User: The target is a DUF2218 domain-containing protein from Thalassovita.

Target sequence: MNPTVAFHPHRRIRPAVLQLHGQLNGAGQAGRFQAITQALSAQTQVLSHDPSHFYAETEFGTIEAWRARQQLRILLRSPHQSRLESMRKQVETACAGSTPAETFDWSGKP

Starting binder: MSDEDLSDKAFNLLIDKFIEGENGPAIINRFRQIMEEALAKGEDMREVLRRSLREAKEEYAGKSPEVVRALEEIERELLGQ

In silico complex, binder last:
């Protein structure tokens, strides 16, 4: 057993972490970004939040989001598939509170 | 193309290349902040991107050839080089 892993919590060890990347395209993403991140901030430990970037820790992993004029991108990371799916639903619930109703495209990039 | 359009194109290319990489979010955020500051100051976005891409390639040279290659691809797409 390697005790340095257990006693150096600040050490950046990247075990295999599962990821989902979601995107929305089109106009109006500033308002949608604000609505989604506002909803998420009530349920997360926010580490960064400005008009074009959001980064937060959850009990399940991390959520990071970026906004451009015509695009919204979200990256979810978690060591567990079921927790990753829970975070995806949390984002989709936050998105459903915005108009018009849209659903993220979730996948890796082609 | 306007500086805002060029900034959006650069952001999309950076996301596409880096979002799933280990250092990817840090690289994306570096450029996002640079581009936002440049737009606020009214700087020439092409020159800002040329300089920042060169500096990032220098920083990752000898450390991560895959990052350098991705930055070179972005540079060609944005600046036609």
């Amino acid at each position: 057993m390697n005790p340095t892993v257990a006693f150096h919590p600040h050490r950046r060890i990247r075990p295999a972490v599962l990821q989902l990347h979601g995107q929305l395209n089109g106009a109006g993403q500033a308002g949608r970004f604000q609505a989604i991140t506002q909803a998420l901030s009530a349920q997360t430990q926010v580490l960064s939040h400005d008009p074009s970037h959001f980064y937060a820790e959850t009990e399940f992993g991390t959520i990071e989001a970026w906004r451009a004029r015509q695009q919204l991108r979200i990256l979810l990371r978690s060591p567990h598939q079921s927790r990753l799916e829970s975070m995806r639903k949390q984002v989709e619930t936050a998105c459903a509170g915005s108009t018009p109703a849209e659903t993220f495209d979730w996948s890796g990039k082609p | 193309m306007s500086d805002e359009d060029l900034s959006d194109k650069a952001f999309n290319l950076l996301i596409d290349k880096f979002i799933e990489g280990e250092n990817g979010p840090a690289i994306i955020n570096r450029f996002r902040q640079i581009m936002e500051e440049a737009l606020a100051k009214g700087e020439d976005m092409r020159e800002v991107l040329r300089r920042s891409l060169r500096e990032a390639k220098e920083e990752y040279a000898g450390k991560s050839p895959e990052v350098v290659r991705a930055l070179e691809e972005i540079e060609r797409e944005l600046l036609g080089q």

Expert: Every structure here is computed rather than measured, as is each judgment that a change strengthens, weakens or preserves binding.

User: Would swapping the starting binder for a candidate with D5A, F11V and I28L improve our hit?

Expert: No, a large setback is predicted, with no reliable bound structure. In the starting binder, Asp5 on helix 1 forms a salt bridge with target Arg69, while Phe11 and helix 2's Ile28 rest against target Trp66. Losing the charge and reshaping that hydrophobic contact could both matter. The starting binder remains the parent sequence, the design each candidate is built on and compared with.

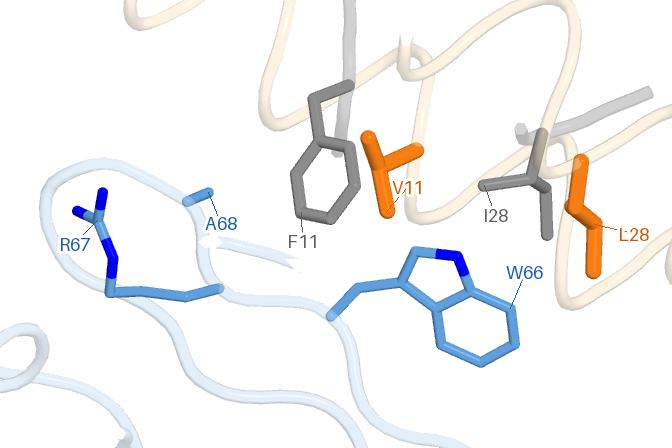
F11V and I28L near target Trp66, Arg67 and Ala68, with old side chains gray, new ones orange and target residues blue. Dashes in these pictures mark polar contacts in a single prediction; the text counts only contacts that most of the models share.

User: Would F11G, I15F and R32A be expected to raise or lower binding?

Expert: Lower it sharply, most likely, and no convincing complex emerges. The parent's Ile15 sits against target Trp66 and Arg73, where a ring may not fit. Its Arg32, on helix 2, pairs with target Asp50, hydrogen-bonds to Ser52 and leans on His53, all beyond alanine's reach. Glycine may also loosen helix 1.

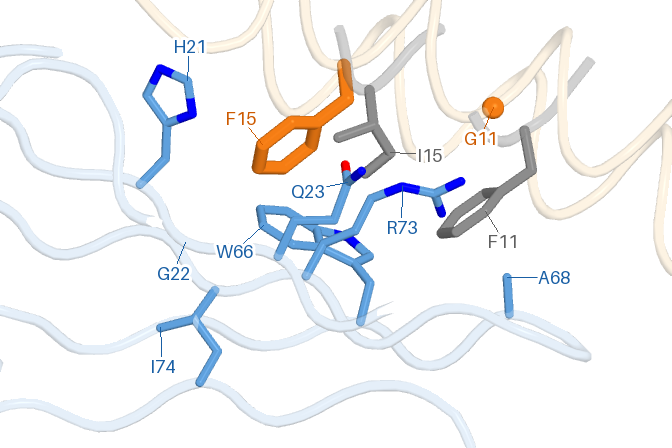
I15F and F11G near target His21, Trp66, Ala68 and Arg73.

User: Is a candidate with E4D, F11Y and R32Y predicted to bind more strongly?

Expert: No, it appears to bind far more weakly, with no dependable placement. Binder Glu4's hydrogen bond to target Arg69 involves the backbone, so it might survive the change. Tyrosine at binder position 32 cannot replace the charge facing target Asp50, a plausible but unisolated cause.

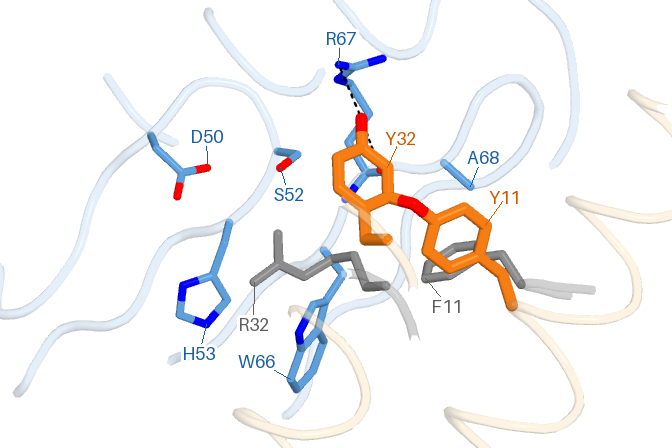
R32Y and F11Y near target Asp50, Ser52, His53 and Trp66.

User: Will F11Q, I19L and P25E let the binder engage the target more strongly?

Expert: No, much less strongly in the prediction, which settles on no clear pose. The parent's loop residue Ile19 nestles among target His21, Trp66 and Leu75, and its Pro25, early in helix 2, touches target Trp66 and Arg77. Bringing polar side chains toward the tryptophan probably spoils a hydrophobic patch.

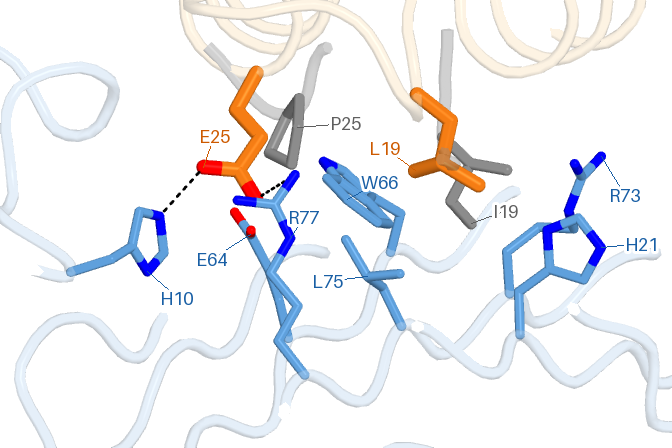
I19L and P25E near target His21, Trp66, Leu75 and Arg77.

User: Are I19F, E22D and E36Y bad news for binding?

Expert: Yes, very bad news, as modelled. Binder Phe19 keeps target His21 and Leu75, but both it and binder Ile15 lose target Trp66, suggesting the ring fits poorly. Binder Tyr36 gives up glutamate's hydrogen bond to target Ser52. A new salt bridge from binder Asp22 to target Arg14 evidently does not compensate.

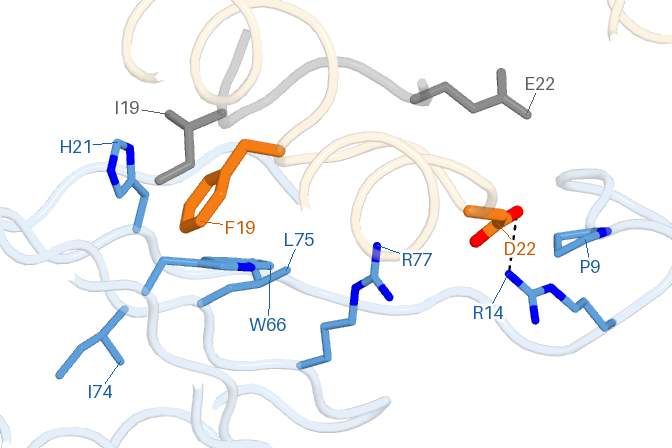
I19F and E22D near target Arg14, His21, Trp66 and Leu75.

User: Do F11T, D16G and E22D reduce how well the binder holds on?

Expert: No, the predicted hold is about the same, and the parent stays. Binder Thr11 only grazes target Ala68, Gly16 gives up the salt bridge to target Arg73, and Asp22 remains peripheral. Binder Asp8 and Arg32 gain hydrogen bonds to target Arg69's backbone and His53, respectively, perhaps offsetting this. The binder's Phe11 and Asp16 therefore look dispensable here, which casts suspicion on the changes that accompanied Phe11's earlier replacements.

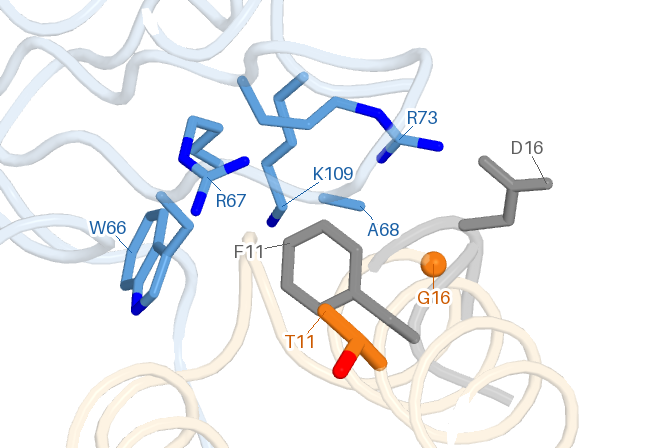
F11T and D16G near target Trp66, Ala68 and Arg73.

User: Would trading the parent sequence for E4Y, D5H and P25V be an improvement?

Expert: No, a predicted setback. Binder Tyr4 lies against target Arg69, but His5 loses the salt bridge to it. Binder Val25 keeps target Trp66 and loses Arg77, while the binder's loop loses its backbone hydrogen bonds to target Gln19 and Arg77. Proline's rigidity may help position that loop.

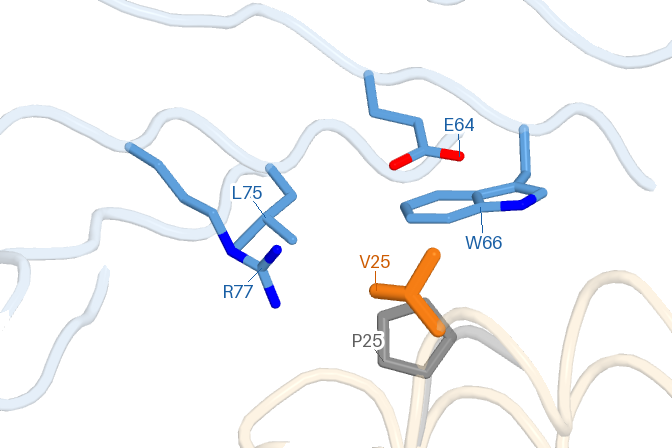
P25V near target Trp66, Leu75 and Arg77.

User: Relative to the parent, should E4I, N12Q and R32N raise or lower binding?

Expert: Lower it greatly, most likely. Binder Ile4 touches target Arg69 and Gln12 makes only glancing contact. Binder Asn32, short and neutral, leaves target Asp50, Ser52 and His53 for the backbone of Arg67. The binder shifts, losing the salt bridges from its Asp5 and Asp16, which suggests Arg32 helps fix its orientation.

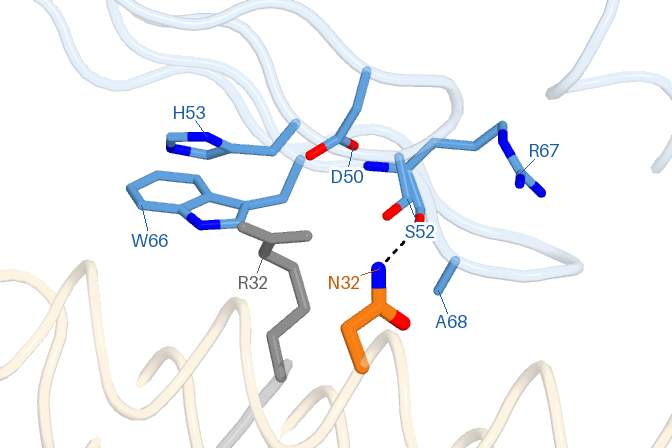
R32N near target Asp50, Ser52, His53 and Arg67.

User: Is the D5S, N12Y and I19T candidate predicted to bind more strongly?

Expert: No, it appears much weaker. Binder Tyr12 settles against target Gln71, but Ser5 cannot form the salt bridge to target Arg69. Binder Thr19 trades target Trp66 for a hydrogen bond to Arg73, and the loop's backbone bonds disappear. A hydroxyl seems a poor substitute for hydrocarbon there.

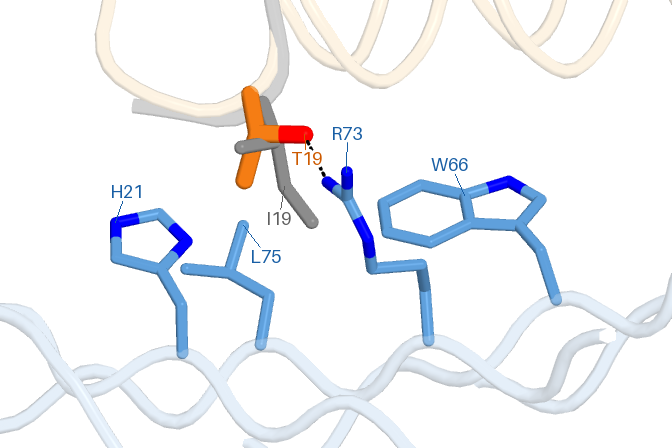
I19T near target His21, Trp66, Arg73 and Leu75.

User: Will I19E, I28E and E36K make the binder engage more strongly?

Expert: No, far less strongly by prediction, without a trustworthy complex. Lysine at binder position 36 would relieve a like-charge approach to target Asp50. However, both changed isoleucines flank target Trp66, and burying carboxylates there would probably cost much more.

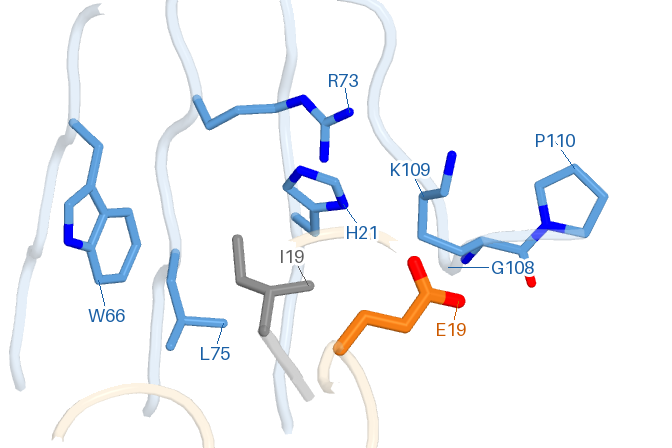
I19E laid onto the parent's pose, near target His21, Trp66, Arg73 and Leu75.

User: Do D8A, I19T and R32F spell bad news for binding?

Expert: Yes, the forecast is very bad, and the binder finds no convincing position. The changes remove the charges that binder Asp8 and Arg32 offer to target Arg69 and Asp50, and make binder position 19 more polar. With separate sites disturbed, blame cannot be assigned.

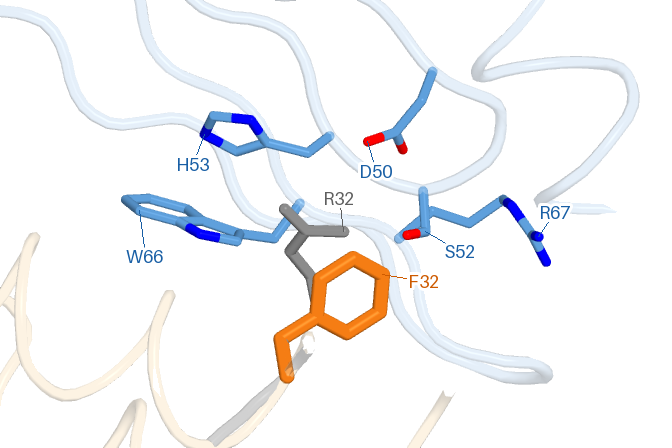
R32F laid onto the parent's pose, near target Asp50, Ser52 and His53.

User: Do I19V, E20F and R30V weaken the binder's hold?

Expert: No, the predicted hold becomes far firmer, and this candidate becomes the parent sequence. Binder Val19 keeps isoleucine's partners. Binder Phe20 retains glutamate's backbone bond to target Gln19 and spreads its ring across Gln19, Leu20, His21, Leu75, Gly108 and Lys109. On helix 2, Val30 reaches target Phe7, where arginine had no lasting contact. The pose shifts, and binder Asn12 gains hydrogen bonds to target Gln71 and Arg73. The added hydrophobic burial probably explains the gain, though no change is tested alone.

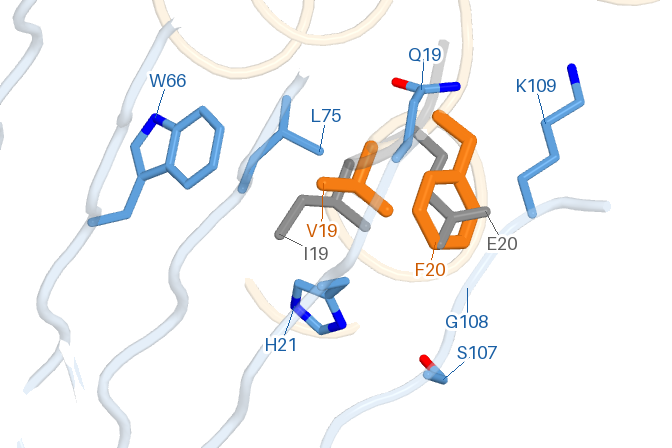
E20F and I19V near target Gln19, His21, Trp66, Leu75 and Lys109.

User: Would replacing this parent with an E4S, D5L and D8A candidate improve our hit?

Expert: No, the prediction is a setback. Binder Ser4 hydrogen-bonds to target Arg69, and Leu5 and Ala8 still touch it, but the aspartates' salt bridges are gone. That loop arginine appears to prefer a negatively charged partner.

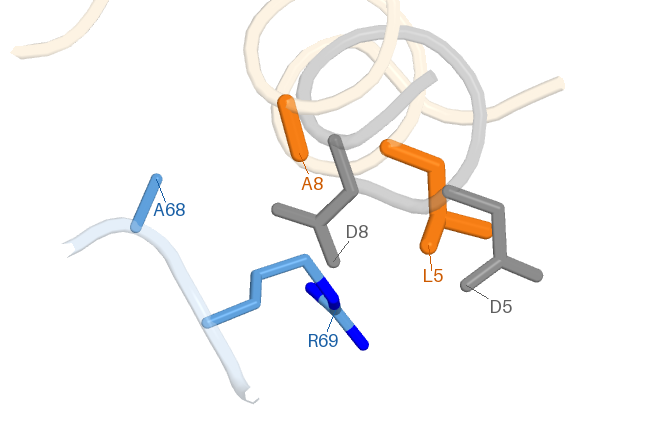
D8A and D5L near target Ala68 and Arg69.

User: Would D8E, E37I and A56F be expected to raise binding or lower it?

Expert: Neither; binding would likely be unchanged, so the parent stays. The longer binder Glu8 exchanges its salt bridge for hydrogen bonds to the backbone of target Arg69 and Gln70, perhaps an even trade. Binder Ile37 and Phe56 find no steady partner. The pose shifts and binder Val30 leaves target Phe7, at no apparent net cost.

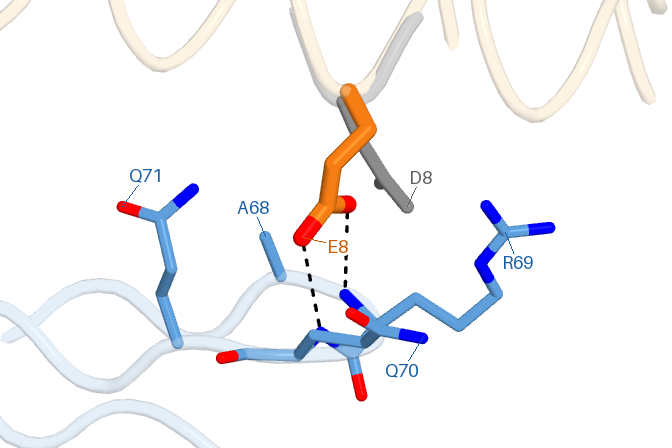
D8E near target Ala68, Arg69 and Gln70.

User: Is a candidate carrying N29Q, Q33I and E37L predicted to bind more strongly?

Expert: No, it appears to bind far more weakly. Binder Asn29, on helix 2, hydrogen-bonds to target Glu64 and Trp66; glutamine keeps only the contact with target His53. Binder Asp16's salt bridge also goes. Binder positions 33 and 37 have no steady contact before or after, so glutamine's extra length is the likeliest cause.

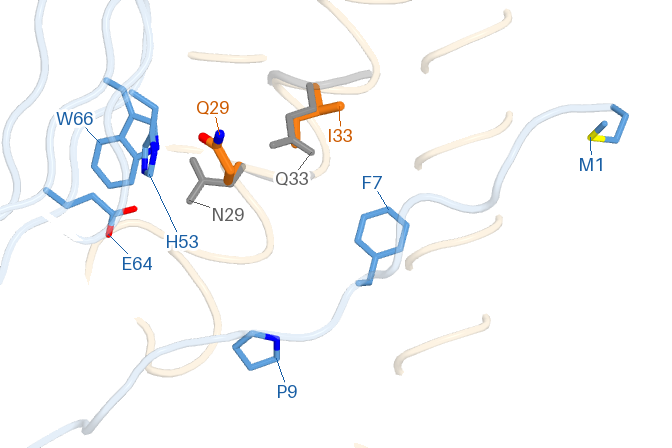
N29Q and Q33I near target Phe7, His53, Glu64 and Trp66.

User: Will F20H, I28N and Q33R let the binder engage more strongly?

Expert: No, engagement is modelled as much weaker, with no credible bound arrangement. Histidine is smaller and more polar than binder Phe20, and asparagine puts an amide where binder Ile28 meets target Trp66. Either could undo hydrophobic packing, whereas binder Gln33 has no steady contact to lose.

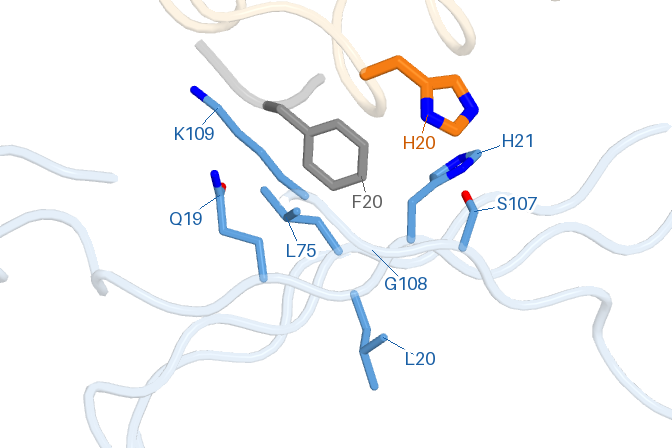
F20H laid onto the parent's pose, near target Gln19, His21, Leu75 and Lys109.

User: Is the combination of D8Q, R32S and E36T bad news?

Expert: Yes, it is predicted to be very bad news. Binder Ser32 and Thr36 seem too short for target Asp50, Ser52 and His53, and lose hold of that patch. Binder Gln8 swaps target Arg69 for a hydrogen bond to Gln71. As the pose shifts, binder Asp16 and Pro25 lose target Arg73 and Arg77, respectively.

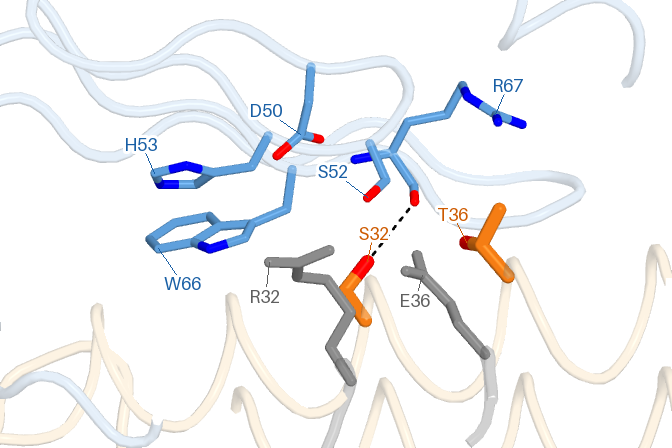
R32S and E36T near target Asp50, Ser52 and His53.

User: Do F11L, E58R and K63F reduce how well the binder holds the target?

Expert: No, the computed hold becomes firmer, making this the parent sequence. Binder Leu11 only brushes target Ala68, giving up phenylalanine's packing, and Arg58 makes no steady contact. On helix 3, Phe63 lies against target Pro9, His10 and Arg11, where lysine had no stable partner. Binder Asn23 gains target His10 and Val30 gains target Val5, although Asn12 loses its bond to target Arg73. Covering the target's N-terminal loop is the probable benefit.

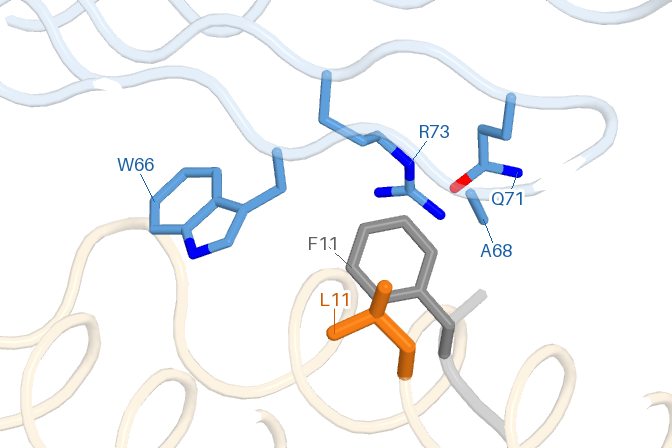
F11L near target Trp66, Ala68, Gln71 and Arg73.

User: Would exchanging the parent for F20G, E55S and A56K improve the hit?

Expert: No, a setback is expected. Without a ring, binder Gly20 only skims target Gln19 and Arg77. Binder Ser55 and Lys56 lose the contact their predecessors now make with target Phe7, and binder Asn23 lets go of target His10. New backbone bonds from binder Val19 apparently cannot make up for the lost packing.

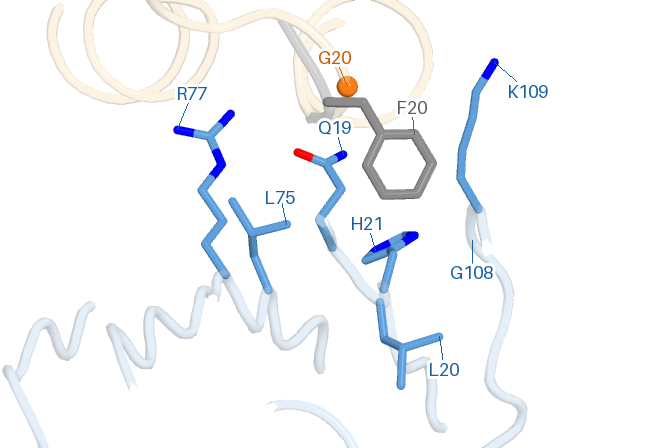
F20G near target Gln19, His21, Leu75 and Lys109.

User: Which design comes out best, and what does this target want?

Expert: The best carries F11L, I19V, E20F, R30V, E58R and K63F. It has a confidently modelled interface and is predicted to bind far better than the start.

Final binder: MSDEDLSDKALNLLIDKFVFGENGPAIINVFRQIMEEALAKGEDMREVLRRSLREAKREYAGFSPEVVRALEEIERELLGQ

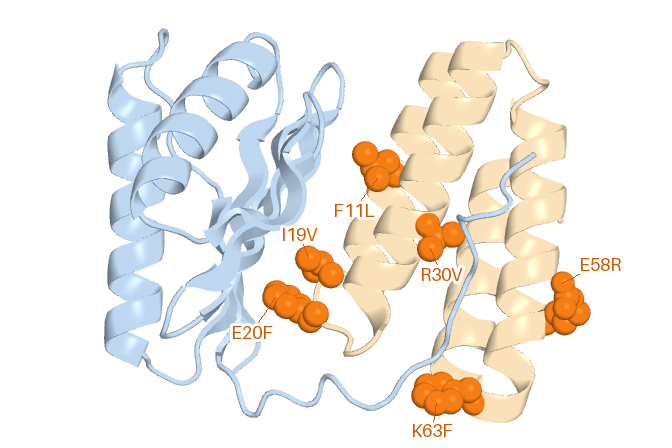
The whole final complex, with the target pale blue, the binder pale orange and side chains differing from the start as orange spheres.

The predictions favor hydrophobic cover for the target's strands around His21, Trp66 and Leu75: binder Ile15, Pro25 and Ile28, valine or isoleucine at 19, and phenylalanine at 20. They also favor covering the target's N-terminal loop with binder Val30 and Phe63, supported by helix 3's contacts with target Phe7.

Around that packing, they favor binder Asn29 for target His53, Glu64 and Trp66, binder Arg32 for target Asp50, and acidic side chains at binder positions 5 and 8 for target Arg69. Binder position 11 can do without a ring.

They weigh against polar side chains at binder positions 19 and 28, a ring at 19, lengthening Asn29, replacing Arg32 or Phe20, and stripping the charges facing target Arg69. Because the changes come in groups, each preference is an inference from the overall pattern.